# Side-chain changes in a nanobody designed against a DUF4258 protein

The target was a DUF4258 domain-containing protein from Chloroflexota, and the sequence used may represent a single domain of it.

Target sequence: MTRYTRHARSQMALRRISEAEVEEVLRRYHTHYKDRQDNDIYVGHPGGRRVKVVVAKHSEPPLIITAAD

Starting nanobody (VHH): QVQLVESGGGPVEAGGSLRLSCAASGRTLSIFTMAWFRQAPGKEREFLSVLLWDFGRTSIADSVKGRFTMSRDPAKITVYLQMNGLKPEDTAVYYCAAYNDYVFDGSYSEKDFGDWGQGTQVTVSS

Predicted structure:
Amino acid sequence: MTRYTRHARSQMALRRISEAEVEEVLRRYHTHYKDRQDNDIYVGHPGGRRVKVVVAKHSEPPLIITAAD
Amino acid sequence: QVQLVESGGGPVEAGGSLRLSCAASGRTLSIFTMAWFRQAPGKEREFLSVLLWDFGRTSIADSVKGRFTMSRDPAKITVYLQMNGLKPEDTAVYYCAAYNDYVFDGSYSEKDFGDWGQGTQVTVSS
């Protein structure tokens, strides 16, 4: 089950990004890369708008550290 | 608003070491990303290192990798830059910066950060 940091929940509430949208990005992303911090970045368009999701490296189950549009 | 105060700069001989500190106060619960930059006279601010506050995880710019290390003390709400093997070309004003979210581009430019310290001067003599 995907986990969310307090920071991630705060940013998602601010940007009106739902957990369902995050989970859809993780299933159906068009872009995935590791950034300079070695975290996984996923980008998708759930519902037709861009959502970027940062997953903490080596997290299992996945830990979402932020999401942005 | 987060207030950032750098300290620990000063004159140092080539080959020497310094440890810079940046103490944060104010809305510190909003801090997510902290970074060190430097600016030599006549140059743009250069990214040196970044730390994700909640994780203590750091990344360092290639130009100073192996010589500079970033760390934090969560009890003091403070980040550090340990600088070893200093060279005259390291002479600059060193700045601490903070941002309230993740920086996605990984380029870490001056415009990505919202709060800045006043800077501390490091002068490396040959």

The modelled site spanned target helix positions such as Arg6 and His7, strand residues including Asp35, Asn39, Lys52, Val54 and Ile65, and loops bearing Arg36, Gln37 and Lys57. Residues were numbered sequentially along each chain, without an antibody numbering scheme. All structures and binding effects described here came from computation rather than measurement.

## 1. R57Y in CDR2

The R57Y change was predicted to destabilize the complex relative to the starting design. Binder Arg57 had rested against target Gln37 and Lys57 and hydrogen-bonded to Asn39. Tyrosine removed a positive charge close to that lysine, but the mutant could not be placed reliably on the target, perhaps because a rigid ring fitted poorly here.

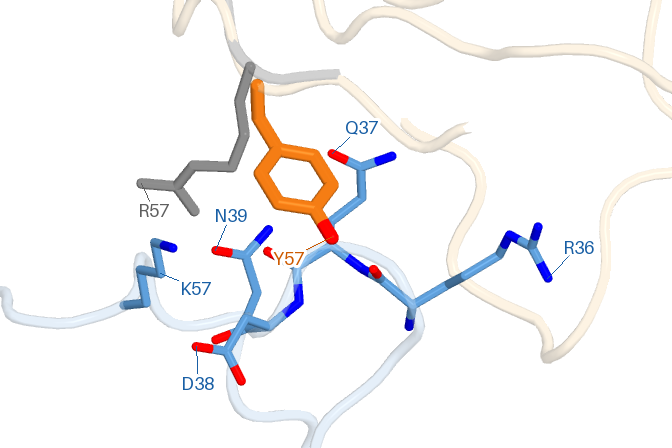
R57Y overlaid on the earlier design's pose, with the old side chain in gray, the new one in orange and target residues, including Gln37, Asn39 and Lys57, in blue. Only one of the repeated predictions is pictured each time, with dashes for its possible hydrogen bonds; some don't hold up in repeat predictions, and the text doesn't count them.

## 2. F32H in CDR1

With F32H, predicted binding was weaker. Binder Phe32 had lain against target His7, whereas the histidine mutant had no dependable binding pose. A polar ring may have been a poor substitute for a nonpolar surface.

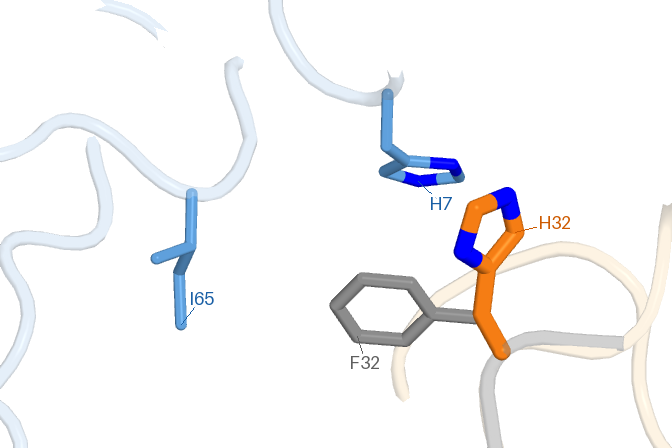
F32H overlaid on the earlier pose, beside target His7 and Ile65.

## 3. F55V in CDR2

The F55V mutant was about level with the starting design by the score and was not kept. Binder Phe55 had packed against target Ile65, while valine only grazed Thr5, Leu63 and Ile65. New interactions, including a salt bridge from binder Asp54 to target Arg6, may have offset losses such as the hydrogen bond from binder Arg57 to target Asn39.

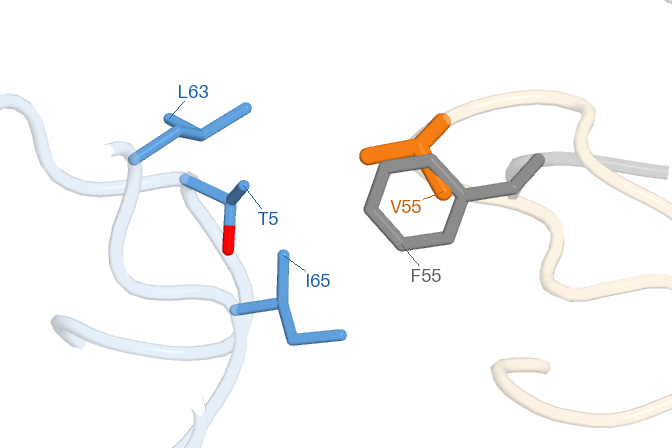
F55V with target Thr5, Leu63 and Ile65.

## 4. L52V in CDR2

Predicted binding was essentially unchanged by L52V, so the starting design stood. Binder Leu52 had leaned on target Gln37, which the shorter valine scarcely reached. Binder Arg57 also lost contact with that glutamine, while Phe55 gained contact with target Leu63. A smaller aliphatic residue thus seemed tolerable.

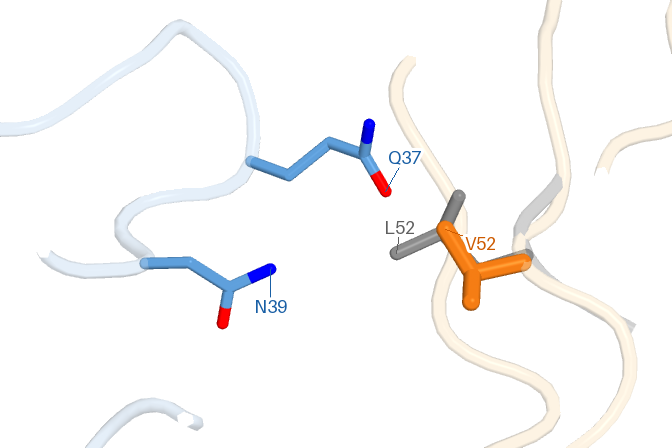
L52V with target Gln37 and Asn39.

## 5. F55L in CDR2 and F104L in CDR3

Together, F55L and F104L were predicted to stabilize the complex, and this mutant became the best design so far. Binder Leu55 preserved the contact with target Ile65. Binder Phe104 had covered target Lys52, Val54, Thr66 and Ala68, but leucine merely brushed Lys52.

Elsewhere, binder Asp54 and Arg57 gained hydrogen bonds to the target backbone at His7 and Lys57, respectively, while some contacts with target Gln37 and Asn39 disappeared. These exchanges did not clearly explain the improvement, and neither change could be credited alone.

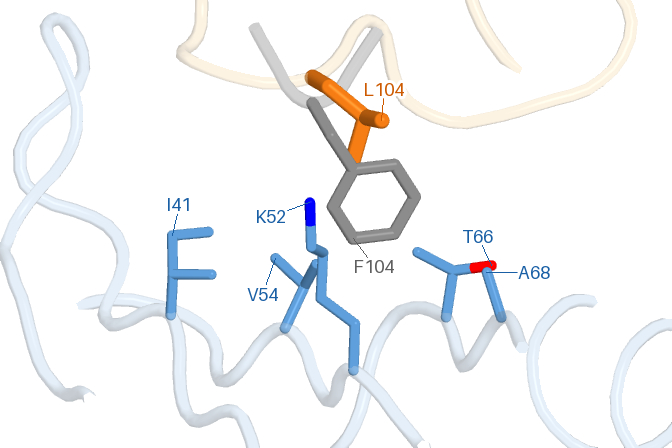
F104L with target Ile41, Lys52, Val54, Thr66 and Ala68.

## 6. S59F in CDR2

Adding S59F gave a mutant expected to be a much weaker binder than the best design so far. Binder Ser59 had formed a hydrogen bond with target Gln37. Phenylalanine has no hydroxyl and needs far more room, either of which could explain why no reliable pose emerged.

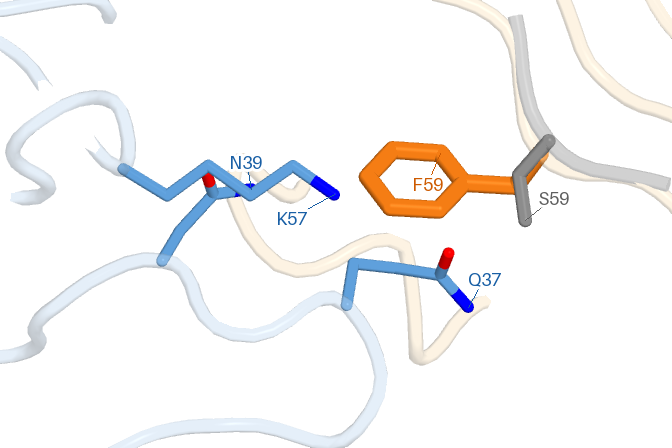
S59F superimposed on the earlier pose, near target Gln37, Asn39 and Lys57.

## 7. D54Q in CDR2 and D105R in CDR3

The combination of D54Q and D105R was far inferior by the score. Binder Asp54 had touched target Thr5, formed a salt bridge with Arg6 and hydrogen-bonded to the His7 backbone. Binder Asp105 had hydrogen-bonded to target Tyr33 and, backbone to backbone, to Arg36. The mutant's placement was uncertain. Removing two negative charges and adding a positive one probably suited this basic surface badly, although the changes were not separated.

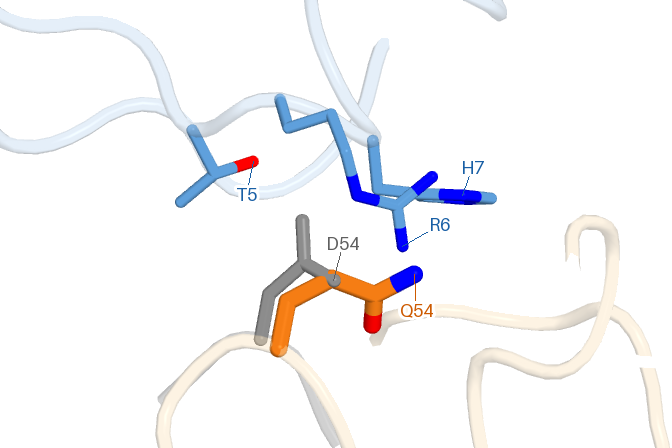
D54Q superimposed on the earlier pose, near target Thr5, Arg6 and His7.

## 8. D54E in CDR2

Predicted binding became much stronger with D54E, which was carried forward. Binder Glu54 lacked the aspartate's salt bridge to target Arg6, but packed against both Thr5 and Arg6 and hydrogen-bonded to the backbone of Arg6 as well as His7. The extra methylene plausibly brought the carboxylate within better reach of these backbone amides.

Binder Val50 and Leu52 also gained contact with target Gln37. Binder Asp105 formed a salt bridge to target Lys52 while losing its backbone bond to Arg36.

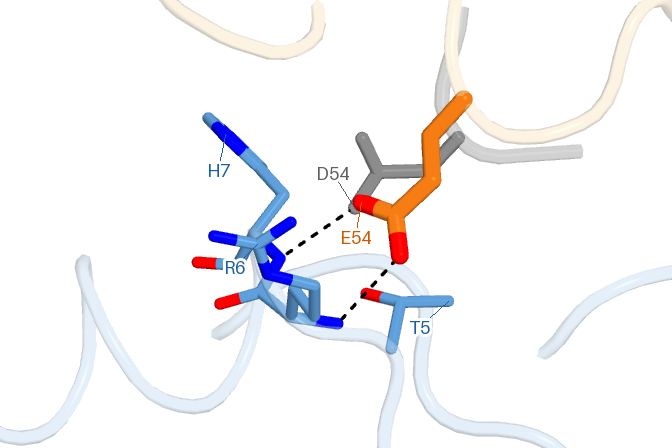
D54E with target Thr5, Arg6 and His7.

## 9. D101L and Y102I in CDR3

The paired changes D101L and Y102I were predicted to destabilize the complex severely. Binder Asp101 had hydrogen-bonded to target His7, touched Gln11 and formed a salt bridge with Arg15. Binder Tyr102 had hydrogen-bonded to target Asp35 and Asn39 while lying against Val54, Ile65 and Thr66. The mutant yielded no trustworthy pose, possibly because aliphatic side chains could supply none of those polar bonds.

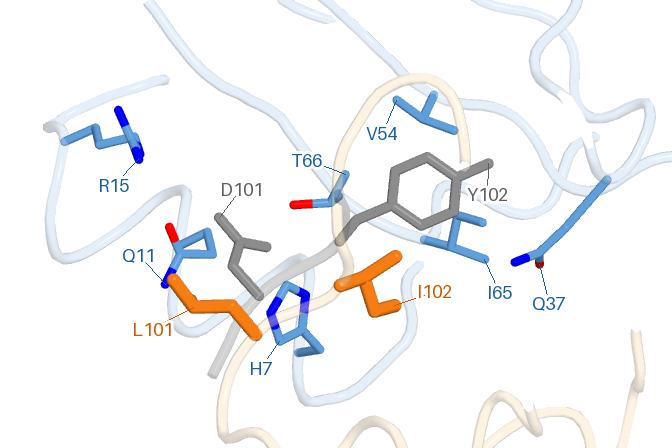
D101L and Y102I with target His7, Gln11, Arg15, Val54, Ile65 and Thr66.

## 10. L52Y in CDR2

The L52Y mutant was expected to be a far weaker binder. Tyrosine contacted target Gln37 as leucine had, but binder Val50 lost its contact with that residue, and binder Arg57 came against target Lys57. These modest shifts did not account for so large a penalty, though crowding by the ring was one possibility.

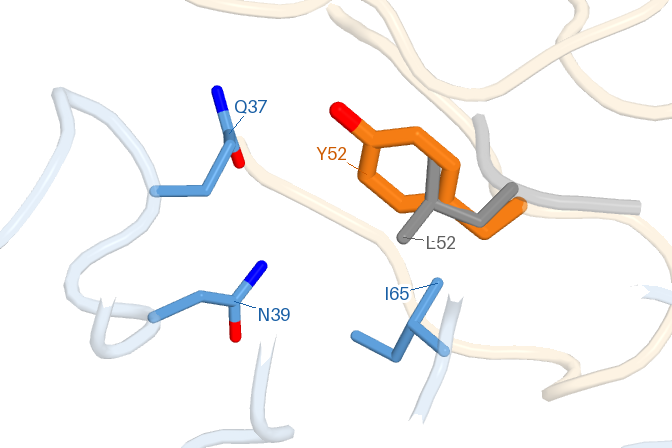
L52Y with target Gln37, Asn39 and Ile65.

## 11. Y102Q in CDR3

By the score, Y102Q was greatly inferior to the best design so far. No convincing pose was found for this mutant. Although glutamine can form hydrogen bonds, it probably lacked the reach to engage target Asp35 and Asn39 as tyrosine had, and the broad face to cover Val54, Ile65 and Thr66.

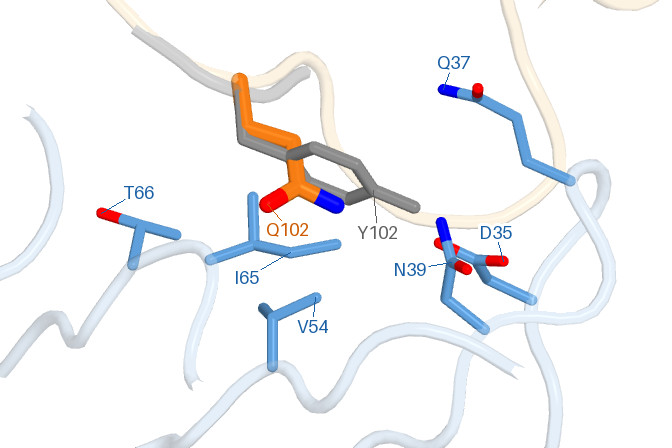
Y102Q laid onto the earlier pose, among target Asp35, Asn39, Val54, Ile65 and Thr66.

## 12. Y102F in CDR3

The Y102F change made predicted binding much weaker. Phenylalanine kept the ring and lacked only the hydroxyl, yet the nanobody could no longer be positioned with confidence. This suggested that the hydrogen bonds to target Asp35 and Asn39 were central. Taken with the glutamine mutant, it implied a need for ring and hydroxyl together.

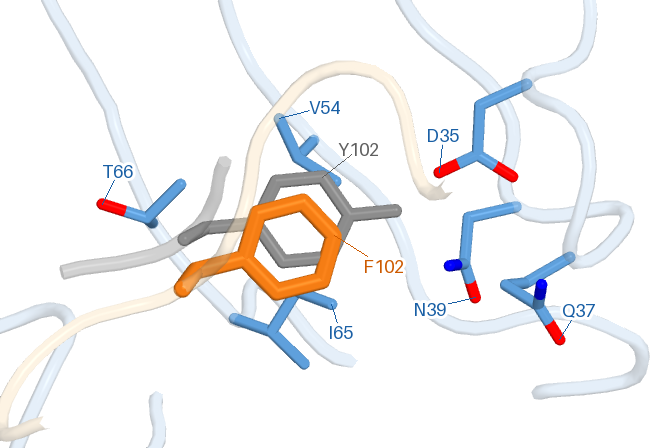
Y102F among target Asp35, Asn39, Val54, Ile65 and Thr66.

## 13. D101T in CDR3

A weaker binder was expected from D101T. Threonine retained the hydrogen bond to target His7 but lost the aspartate's salt bridge with Arg15 and its packing against His7 and Gln11. Binder Tyr102 also stopped packing against target Asp35. The negative charge therefore appeared to offer something that a neutral hydroxyl could not.

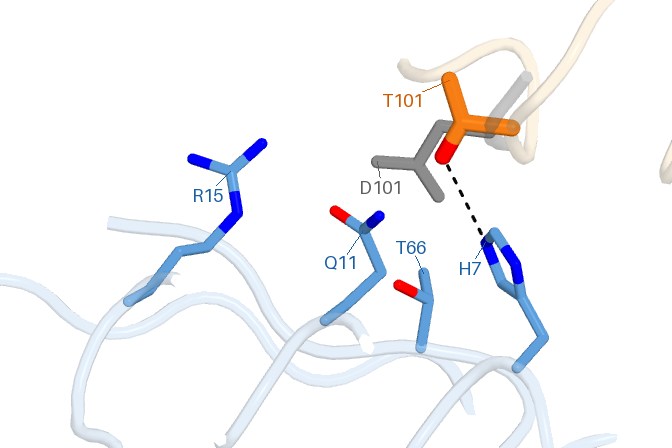
D101T with target His7, Gln11, Arg15 and Thr66.

## 14. R57S in CDR2

The R57S mutant was superior by the score and became the best design so far. Binder Arg57 had hydrogen-bonded to the backbone of target Lys57, whereas serine made no persistent target contact. Instead, the backbone of binder Thr58 bonded to that lysine and binder Leu55 reached target Leu63, although CDR3 lost some packing against target Gln11 and Asp35.

Since tyrosine had also removed the charge and fared worse, albeit in an earlier background, serine's small size probably mattered, perhaps by letting its neighbours settle against the target.

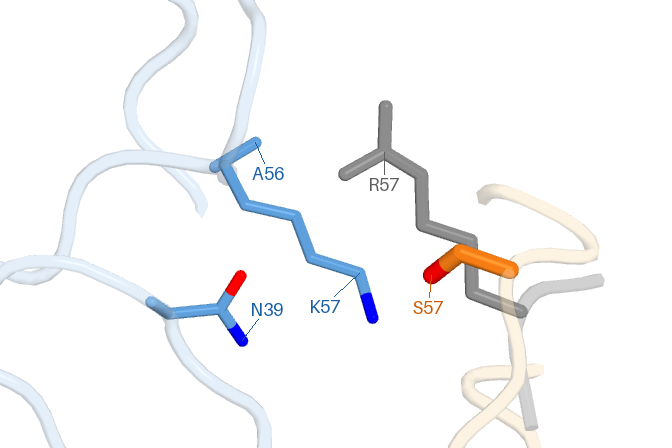
R57S with target Asn39, Ala56 and Lys57.

## 15. F32V in CDR1 and L52R in CDR2

Combining F32V with L52R was predicted to destabilize the complex greatly. In the best design so far, binder Phe32 and Leu52 both contacted target Ile65, and the phenylalanine also met target His7. The double mutant had no well-defined pose. Either the lost ring or a long, charged side chain beside the nonpolar isoleucine could have been responsible, and this mutant alone could not distinguish them.

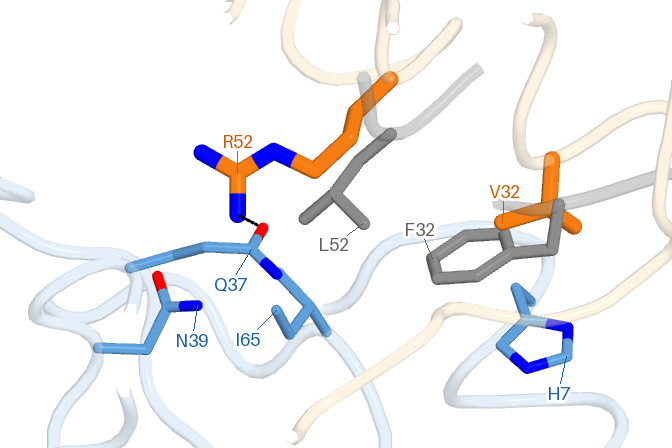
F32V and L52R with target His7, Gln37, Asn39 and Ile65.

## 16. L52F in CDR2

For L52F, predicted binding was far weaker. Phenylalanine lay against target Gln37 instead of Ile65. Binder Ser59 gained a hydrogen bond to that glutamine, but binder Thr58, Asp105 and Ser107 lost their polar links to target Lys57, Lys52 and Arg36, respectively. As with tyrosine, the ring seemed too bulky, and it may have displaced both CDR2 and CDR3.

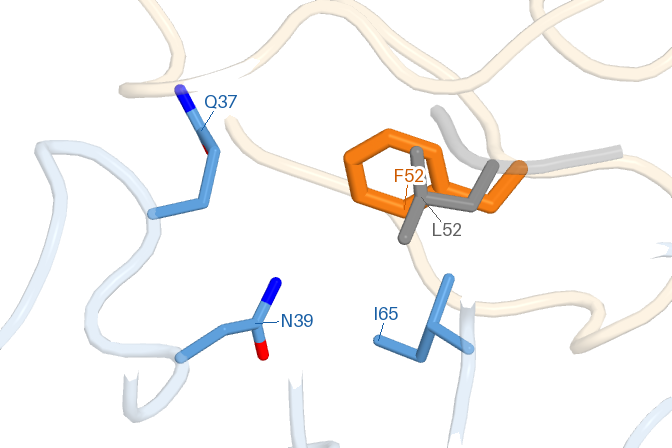
L52F with target Gln37, Asn39 and Ile65.

## 17. F32V in CDR1

On its own, F32V was predicted to stabilize the complex, and it was retained. Valine kept the contact with target His7 but gave up Ile65, and binder Asp101 ceased packing against target His7. These losses did not explain the gain, although a compact nonpolar residue may simply have fitted better than phenylalanine or histidine. The result pointed to L52R as the likely liability in the earlier double mutant.

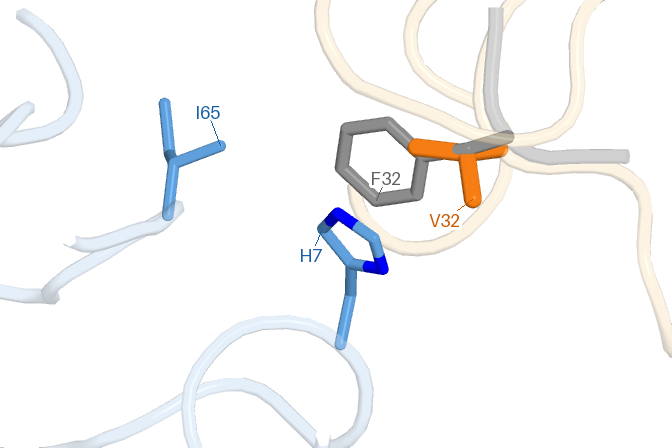
F32V with target His7 and Ile65.

## The final design and the target's preferences

The best design overall carried F32V, D54E, L55 and L104 in place of the two original phenylalanines (F55L and F104L), and R57S. It was expected to be a much stronger binder than the starting nanobody, and its interface was modelled with confidence.

Final sequence: QVQLVESGGGPVEAGGSLRLSCAASGRTLSIVTMAWFRQAPGKEREFLSVLLWELGSTSIADSVKGRFTMSRDPAKITVYLQMNGLKPEDTAVYYCAAYNDYVLDGSYSEKDFGDWGQGTQVTVSS

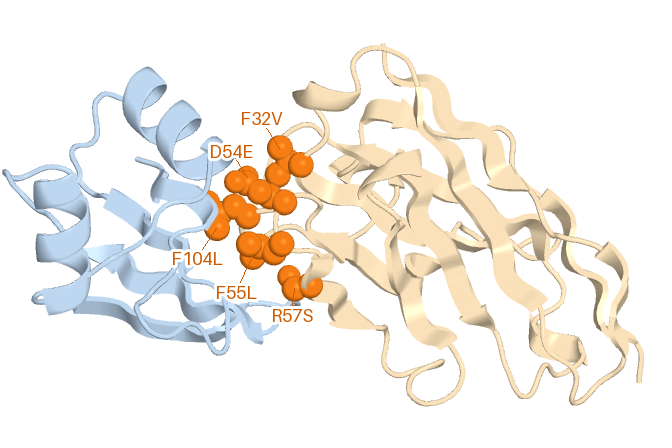
The whole final complex, with the target in pale blue, the binder in pale orange and side chains that differ from the start as orange spheres.

The predictions favored an interface built on well-placed polar side chains. Binder position 102 called for tyrosine, with its hydroxyl engaging target Asp35 and Asn39 and its ring against Val54, Ile65 and Thr66. Position 54 did best with glutamate, which reached the backbone of target Arg6 and His7, and position 101 with aspartate, bonded to target His7. Binder Ser59, beside target Arg36 and Gln37, was also worth preserving. So, probably, was binder Asp105, which engaged target Tyr33 and Lys52, though it was changed only as part of a pair.

Around these residues, the predictions favored modest side chains on the binder: valine at 32 against target His7, leucine at 52 against target Gln37 and Ile65, and serine at 57. Valine was tolerated at 52 in the starting design, and the leucines at 55 and 104 were supported only jointly. The changes to avoid were aromatic rings at 52, 57 or 59, histidine at 32, probably arginine at 52, removal of the acidic side chains facing this basic site, and loss of either the ring or the hydroxyl of binder Tyr102.